Engineer: The target is an ESAT-6-like protein from Clostridiaceae: MEGQLKVTPQDLISTSSDFRGKGNSVQSLTQEMLSLVAGLSGSWEGDASGAYTKKFADLSGDITKINNKIKEHVEDLQEMARQYQTAEDANTEAHNAMSSTYID

The starting design is a 75-residue minibinder: DDDVKAFIRFYDDIGDLIVELRENGGMKISKETKKKFARILSSIRSLVSALDPDDDDKEYIEDALNRLIRVILEN

Where do they meet?

Analyst: Every structure and binding outcome here is computed, not measured. The binder's first two helices cover a long, mostly helical face of the target. Its nonpolar stripe runs from F19 through V26, M33, L59 and I66 to L40, Y52 and W44, bordered by charged residues such as K55, D62 and K69. Each round edits the template, meaning the best binder so far.

Engineer: The first round changes D to H at position 3, A to G at 6 and E to D at 20. What happens?

Analyst: The variant is predicted to bind much worse, with no reliable placement on the target. In the template's first helix, D3 hydrogen-bonds to target H73, A6 touches target I66 and E20 lies against target Y52. Glycine may weaken the helix and aspartate shortens the reach, but neither effect is isolated.

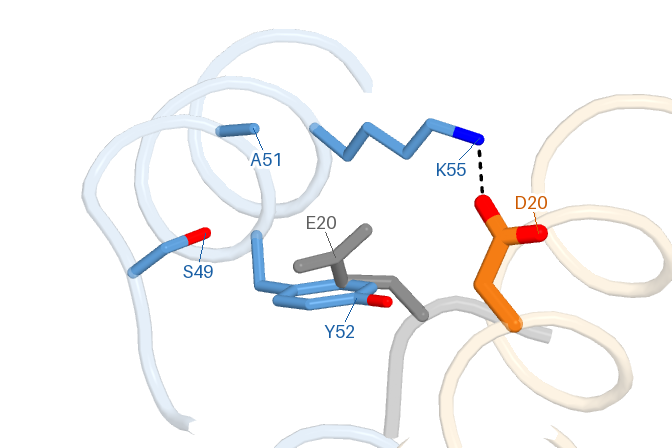
E to D at position 20 near target Y52 and K55, with the old side chain gray, the new orange and target residues blue. Dashes in these pictures mark polar contacts in a single prediction; some don't hold up in repeat predictions, and the text doesn't count them.

Engineer: What about F to L at position 7, F to Y at 10 and L to Q at 17?

Analyst: That comes out far behind in the prediction, without a trustworthy pose. Binder F7 covers target I66, F10 sits among target M33, L59 and I63, and L17 meets target V37 and F56. Burying a hydroxyl or an amide on such oily surfaces is plausibly costly.

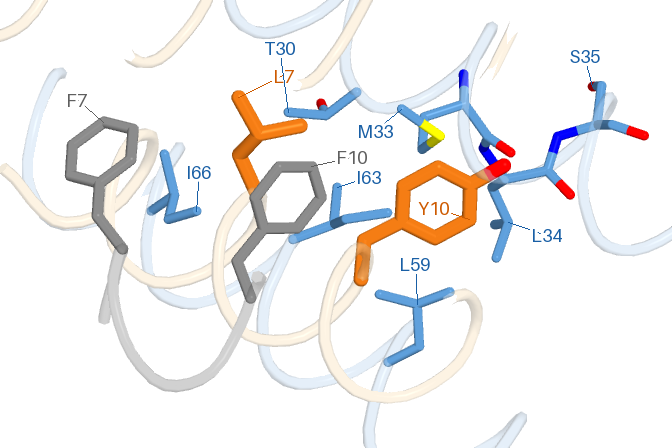
F to Y at position 10 and F to L at 7, overlaid on the template's pose near target M33, I63 and I66.

Engineer: Next come D to G at position 3, D to H at 13 and T to R at 33.

Analyst: By the model, this is much less likely to bind, and its position is unresolved. Histidine removes binder D13's charge beside target D58 and D62. However, glycine gives up the hydrogen bond to target H73, and a bulky arginine replaces the threonine against target L36.

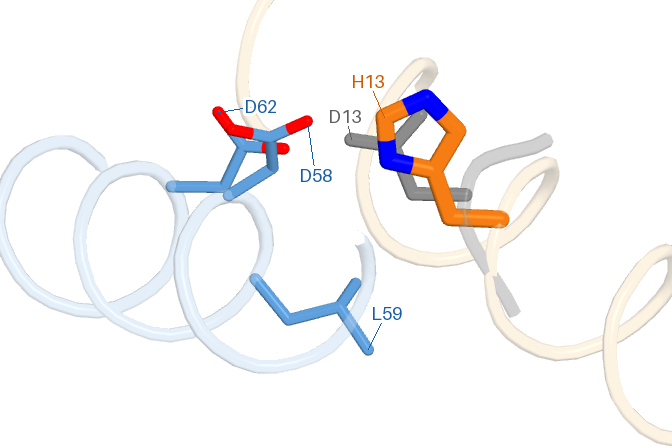
D to H at position 13, with target D58, L59 and D62.

Engineer: And N to M at position 24, I to W at 44 and L to V at 51?

Analyst: Predicted binding is far worse, with no dependable complex. Binder N24 rests on target W44, while in the second helix I44 meets target L29 and L51 meets target F19. Tryptophan could crowd its site, and valine could fall short.

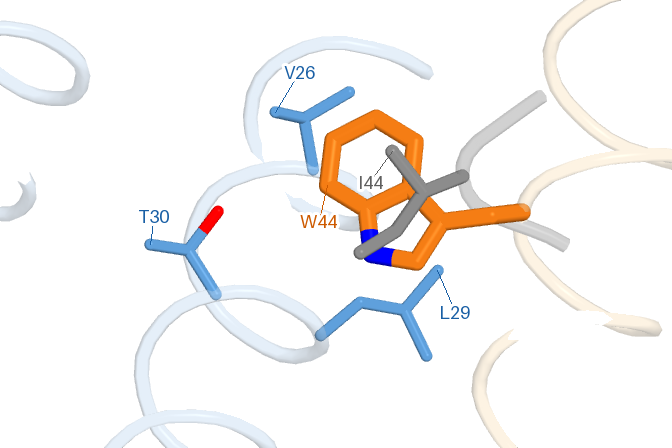
I to W at position 44, beside target V26, L29 and T30.

Engineer: How about L to I at position 17, N to K at 24 and D to A at 56?

Analyst: It falls far behind in the prediction and finds no convincing pose. Isoleucine keeps position 17 nonpolar, lysine puts a charge by target W44, and binder D56, in the third helix, has no lasting target contact. These contacts don't reveal the cause.

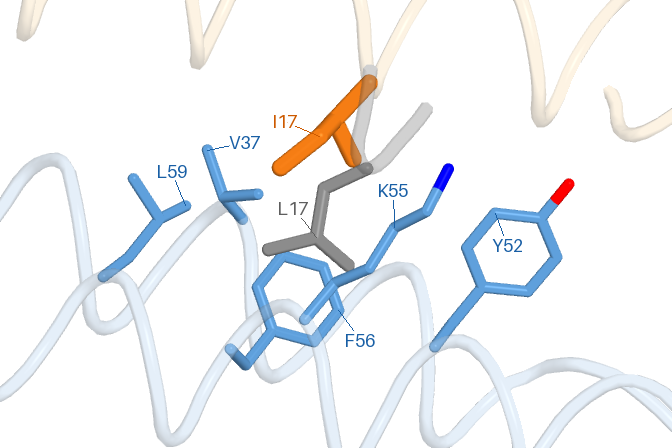
L to I at position 17, among target V37, Y52, F56 and L59.

Engineer: Suppose we take A to F at position 6, F to W at 10 and I to M at 14.

Analyst: The model makes binding much less likely and cannot place the variant reliably. Binder A6 and F10 share target I66, and F10 and I14 share target M33 and L59. Two larger rings and a longer chain may overfill this central patch.

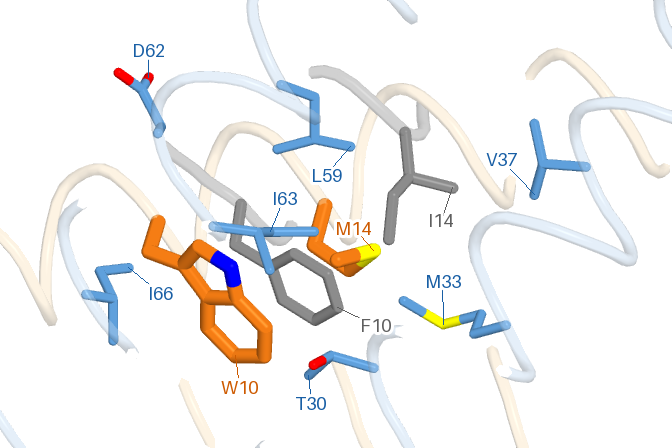
F to W at position 10 and I to M at 14, near target M33, L59 and I66.

Engineer: What follows from L to M at position 21, N to K at 24 and G to D at 25?

Analyst: This too is predicted to bind far worse, its pose uncertain. Binder L21 nestles against target L40, W44 and Y52, and N24 and G25 adjoin that tryptophan. Charges may suit this aromatic end poorly, though methionine's flexibility could also matter.

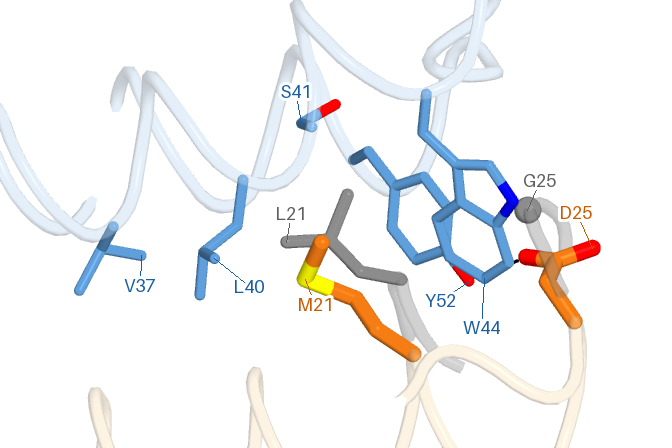
L to M at position 21 and G to D at 25, by target L40, W44 and Y52.

Engineer: Now L to D at position 17, L to H at 47 and L to K at 51.

Analyst: The variant ends up far behind in the prediction, with no credible docking. These leucines cover target F56, V26 and F19, respectively. Polar or charged replacements probably sacrifice the benefit of shielding that surface from water.

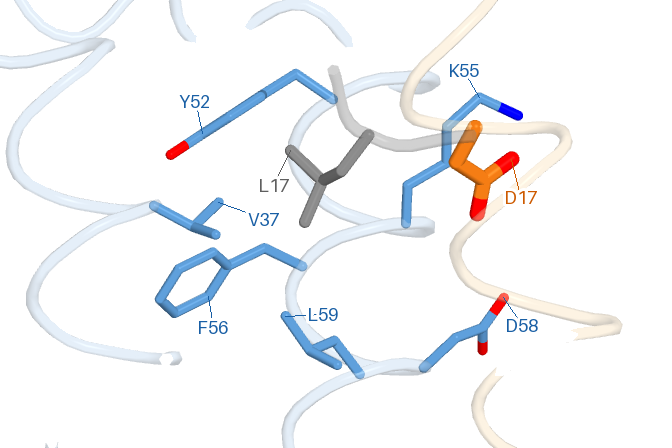
L to D at position 17, overlaid on the template's pose near target V37, F56 and L59.

Engineer: What of D to E at position 13, L to Y at 17 and L to Y at 51?

Analyst: It is much less likely to bind, by the model, and no pose is secure. Glutamate retains the negative charge facing target D58 and D62. The tyrosines bring bulk and hydroxyls where leucines meet target F56 and F19, which may spoil the fit.

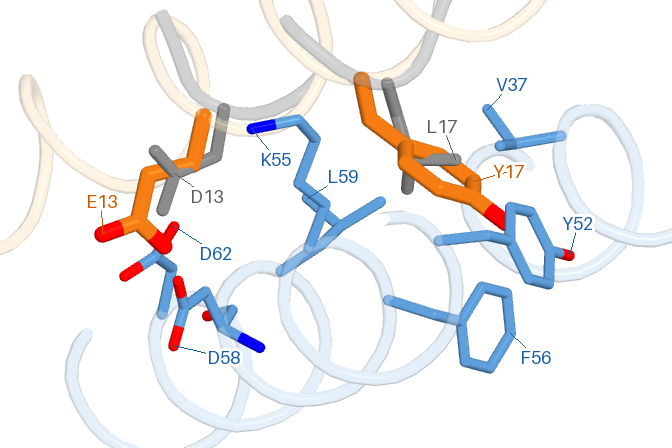
L to Y at position 17 and D to E at 13, overlaid on the template's pose near target F56, D58 and D62.

Engineer: Then D to L at position 3, I to L at 44 and L to F at 51?

Analyst: This is predicted to bind better, and all three edits enter the template. Binder L3 gives up the hydrogen bond to target H73 but lies against target I66, K69 and I70. L44 adds target V26 to its contact with L29, and F51 extends beyond target F19 to K22 and I70. Elsewhere, binder F7 gains target V26, while D13 and L17 lose target L59. Fuller nonpolar coverage around V26 and I70 is a likely reason, with the credit shared.

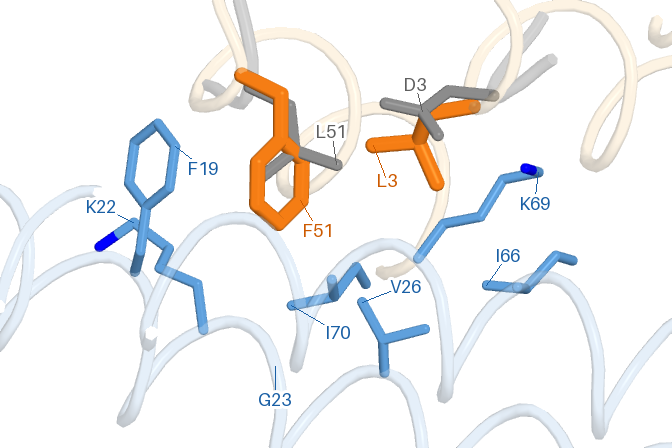
L to F at position 51 and D to L at 3, with target F19, K22, I66 and I70.

Engineer: From there, what about D to R at position 13, G to A at 15 and L to N at 47?

Analyst: That comes out behind in the prediction. Binder R13 replaces repulsion with salt bridges to target D58 and D62, and position 15 stays off the interface. N47 keeps target V26 but loses leucine's packing on K22 and S25. Exposed salt bridges often yield little, since water competes for the charges, but no edit can be singled out.

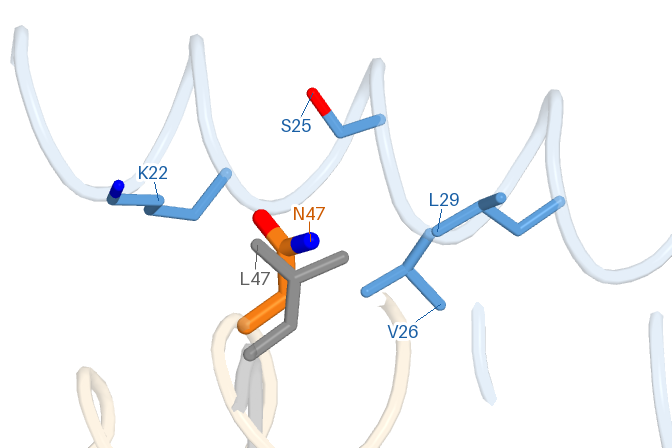
L to N at position 47, near target K22, S25 and V26.

Engineer: And I to V at position 18, N to Y at 24 and L to I at 41?

Analyst: Binding is predicted to be worse. Binder V18 only grazes target L40, as isoleucine does, and Y24 meets target W44 without adding partners. I41 merely brushes target M33, where leucine sits firmly, so looser central packing may contribute.

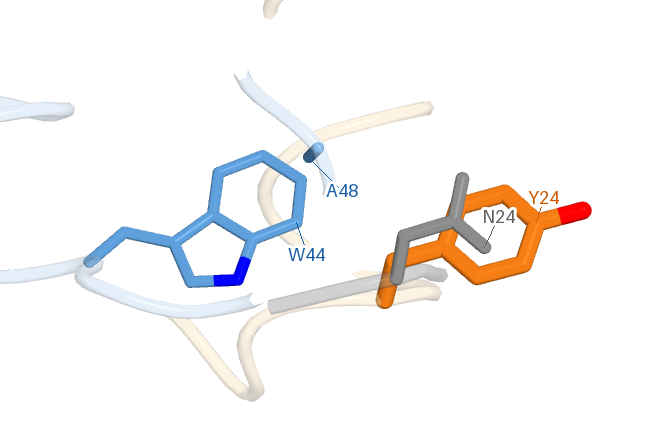
N to Y at position 24, with target W44 and A48.

Engineer: Consider R to Y at position 39, I to F at 40 and L to E at 47.

Analyst: By the model, it is far less likely to bind, with no reliable arrangement. Tyrosine cannot keep binder R39's salt bridge to target E32. Phenylalanine may crowd the space by target L29 and M33, and glutamate brings charge near target V26.

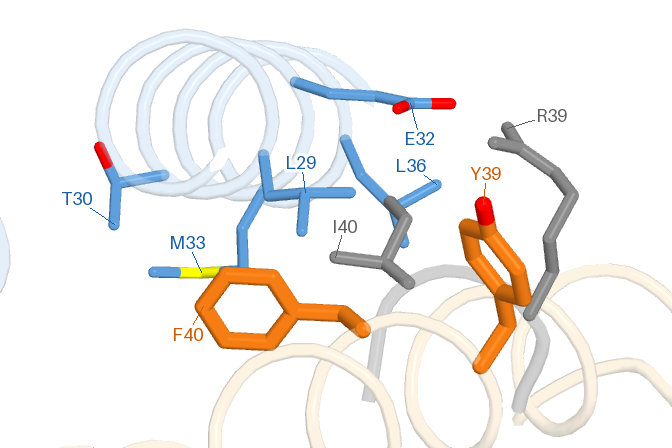
I to F at position 40 and R to Y at 39, beside target L29, E32 and M33.

Engineer: How do F to M at position 10, D to N at 13 and L to M at 17 fare?

Analyst: They leave the design behind the template in the prediction. Binder N13 hydrogen-bonds to target D62, and M17 adds target Y52 and L59. But M10 holds only target I63 and I66, losing T30, M33, L59 and D62. The missing ring may outweigh those gains.

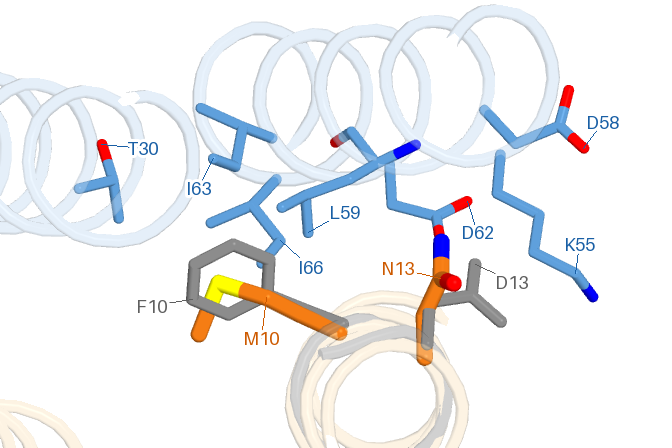
F to M at position 10 and D to N at 13, with target T30, L59, D62 and I66.

Engineer: What about A to L at position 6, L to I at 17 and L to N at 47?

Analyst: This is more likely to bind, by the model, and becomes the template. Binder L6 adds target K69 to K65 and I66, and I17 adds target Y52 and L59 to V37, K55 and F56. N47 only skims the target, and binder D2 loses its salt bridge to target K69. Broader packing along the first helix plausibly compensates. Both I17 and N47 appear in earlier losing variants, so the accompanying residues matter.

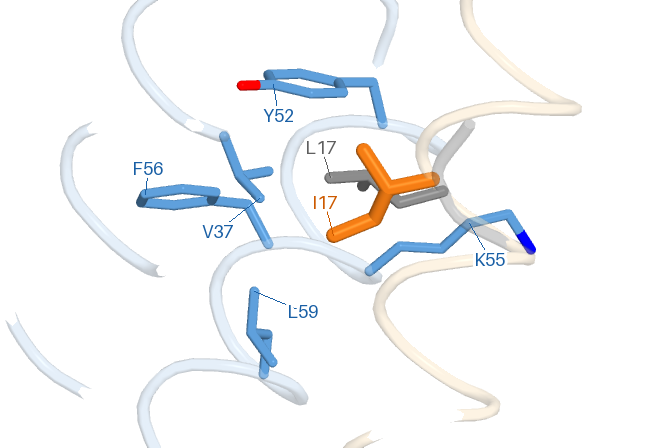
L to I at position 17, with target V37, Y52, K55, F56 and L59.

Engineer: Next are I to H at position 40, S to V at 43 and F to W at 51.

Analyst: Predicted binding is much worse, and the placement is unreliable. Binder I40 and S43 share target L29, while F51 fits among target F19, K22 and I70. Histidine may be too polar, valine is a weak helix former, and tryptophan may be too large.

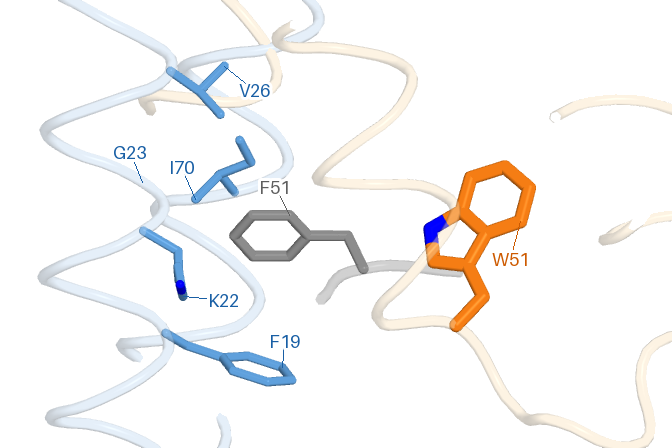
F to W at position 51, overlaid on the template's pose near target F19, K22 and I70.

Engineer: And L to E at position 3, F to L at 37 and I to M at 40?

Analyst: That lands far behind in the prediction, lacking a settled pose. Glutamate puts charge where leucine covers target I66 and I70. Binder F37 spans target M33, L36, V37 and L40, with I40 alongside, so a smaller leucine and a floppier methionine could loosen that patch.

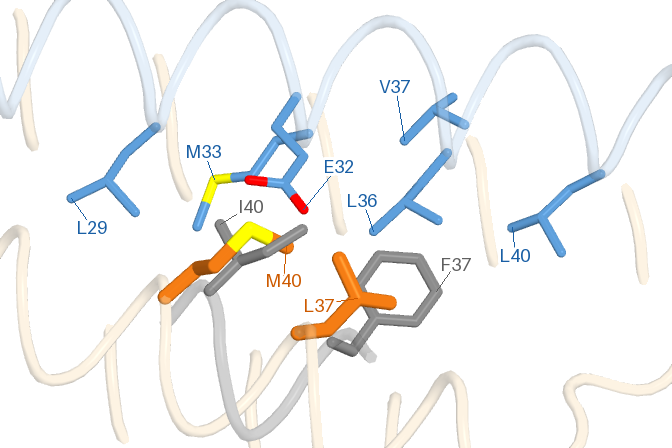
I to M at position 40 and F to L at 37, near target M33, L36 and L40.

Engineer: What happens with L to F at position 6, R to N at 9 and I to V at 17?

Analyst: The variant is predicted to bind far worse. Binder F6 keeps target I66 and K69 but loses K65, and N9 drops arginine's contact with target D62. V17 retains only target K55, apparently too short to reach the nonpolar residues that isoleucine covers.

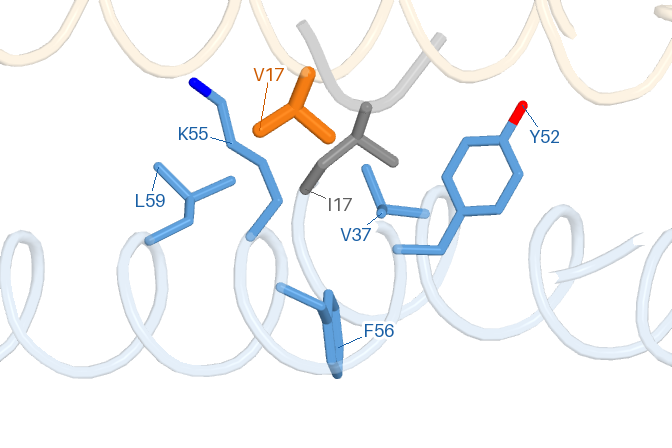
I to V at position 17, with target V37, Y52, K55, F56 and L59.

Engineer: Which design is best overall?

Analyst: The template carrying L3, L6, I17, L44, N47 and F51. It is predicted to bind far better than the start, with a confidently modelled interface: DDLVKLFIRFYDDIGDIIVELRENGGMKISKETKKKFARILSSLRSNVSAFDPDDDDKEYIEDALNRLIRVILEN

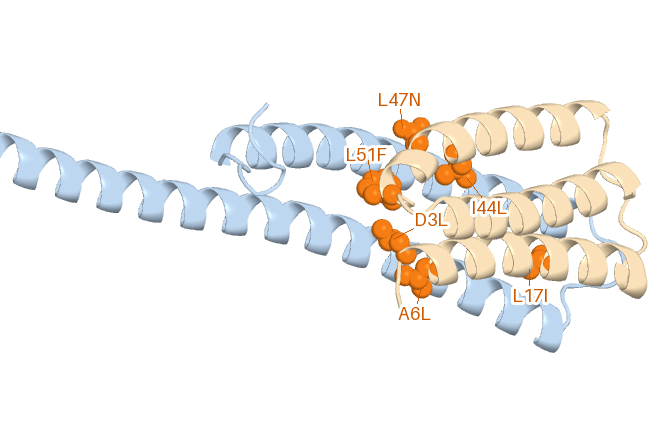
The final complex, with the target pale blue, the binder pale orange and side chains that differ from the start as orange spheres.

Engineer: So what does this target want from a binder?

Analyst: The predictions favor continuous, closely fitted nonpolar coverage, although grouped edits leave each individual preference an inference. On the binder's first helix, that means leucines at 3 and 6 around target I66 and K69, phenylalanines at 7 and 10 with I14 in the center, isoleucine at 17 by target F56, and L21 by target W44. On the second, F37, I40 and L41 surround target M33, L44 covers target V26 and L29, and F51 bridges target F19 and I70. Position 47 can be polar in a suitable combination.

They disfavor oversized rings at binder positions 10, 40, 44 and 51, smaller side chains at 10, 17 and 37, and polar groups at 17 or 51. Avoid trading that packing for polar bonds at the rim: variants that gain them with target D62 still come out behind in the prediction.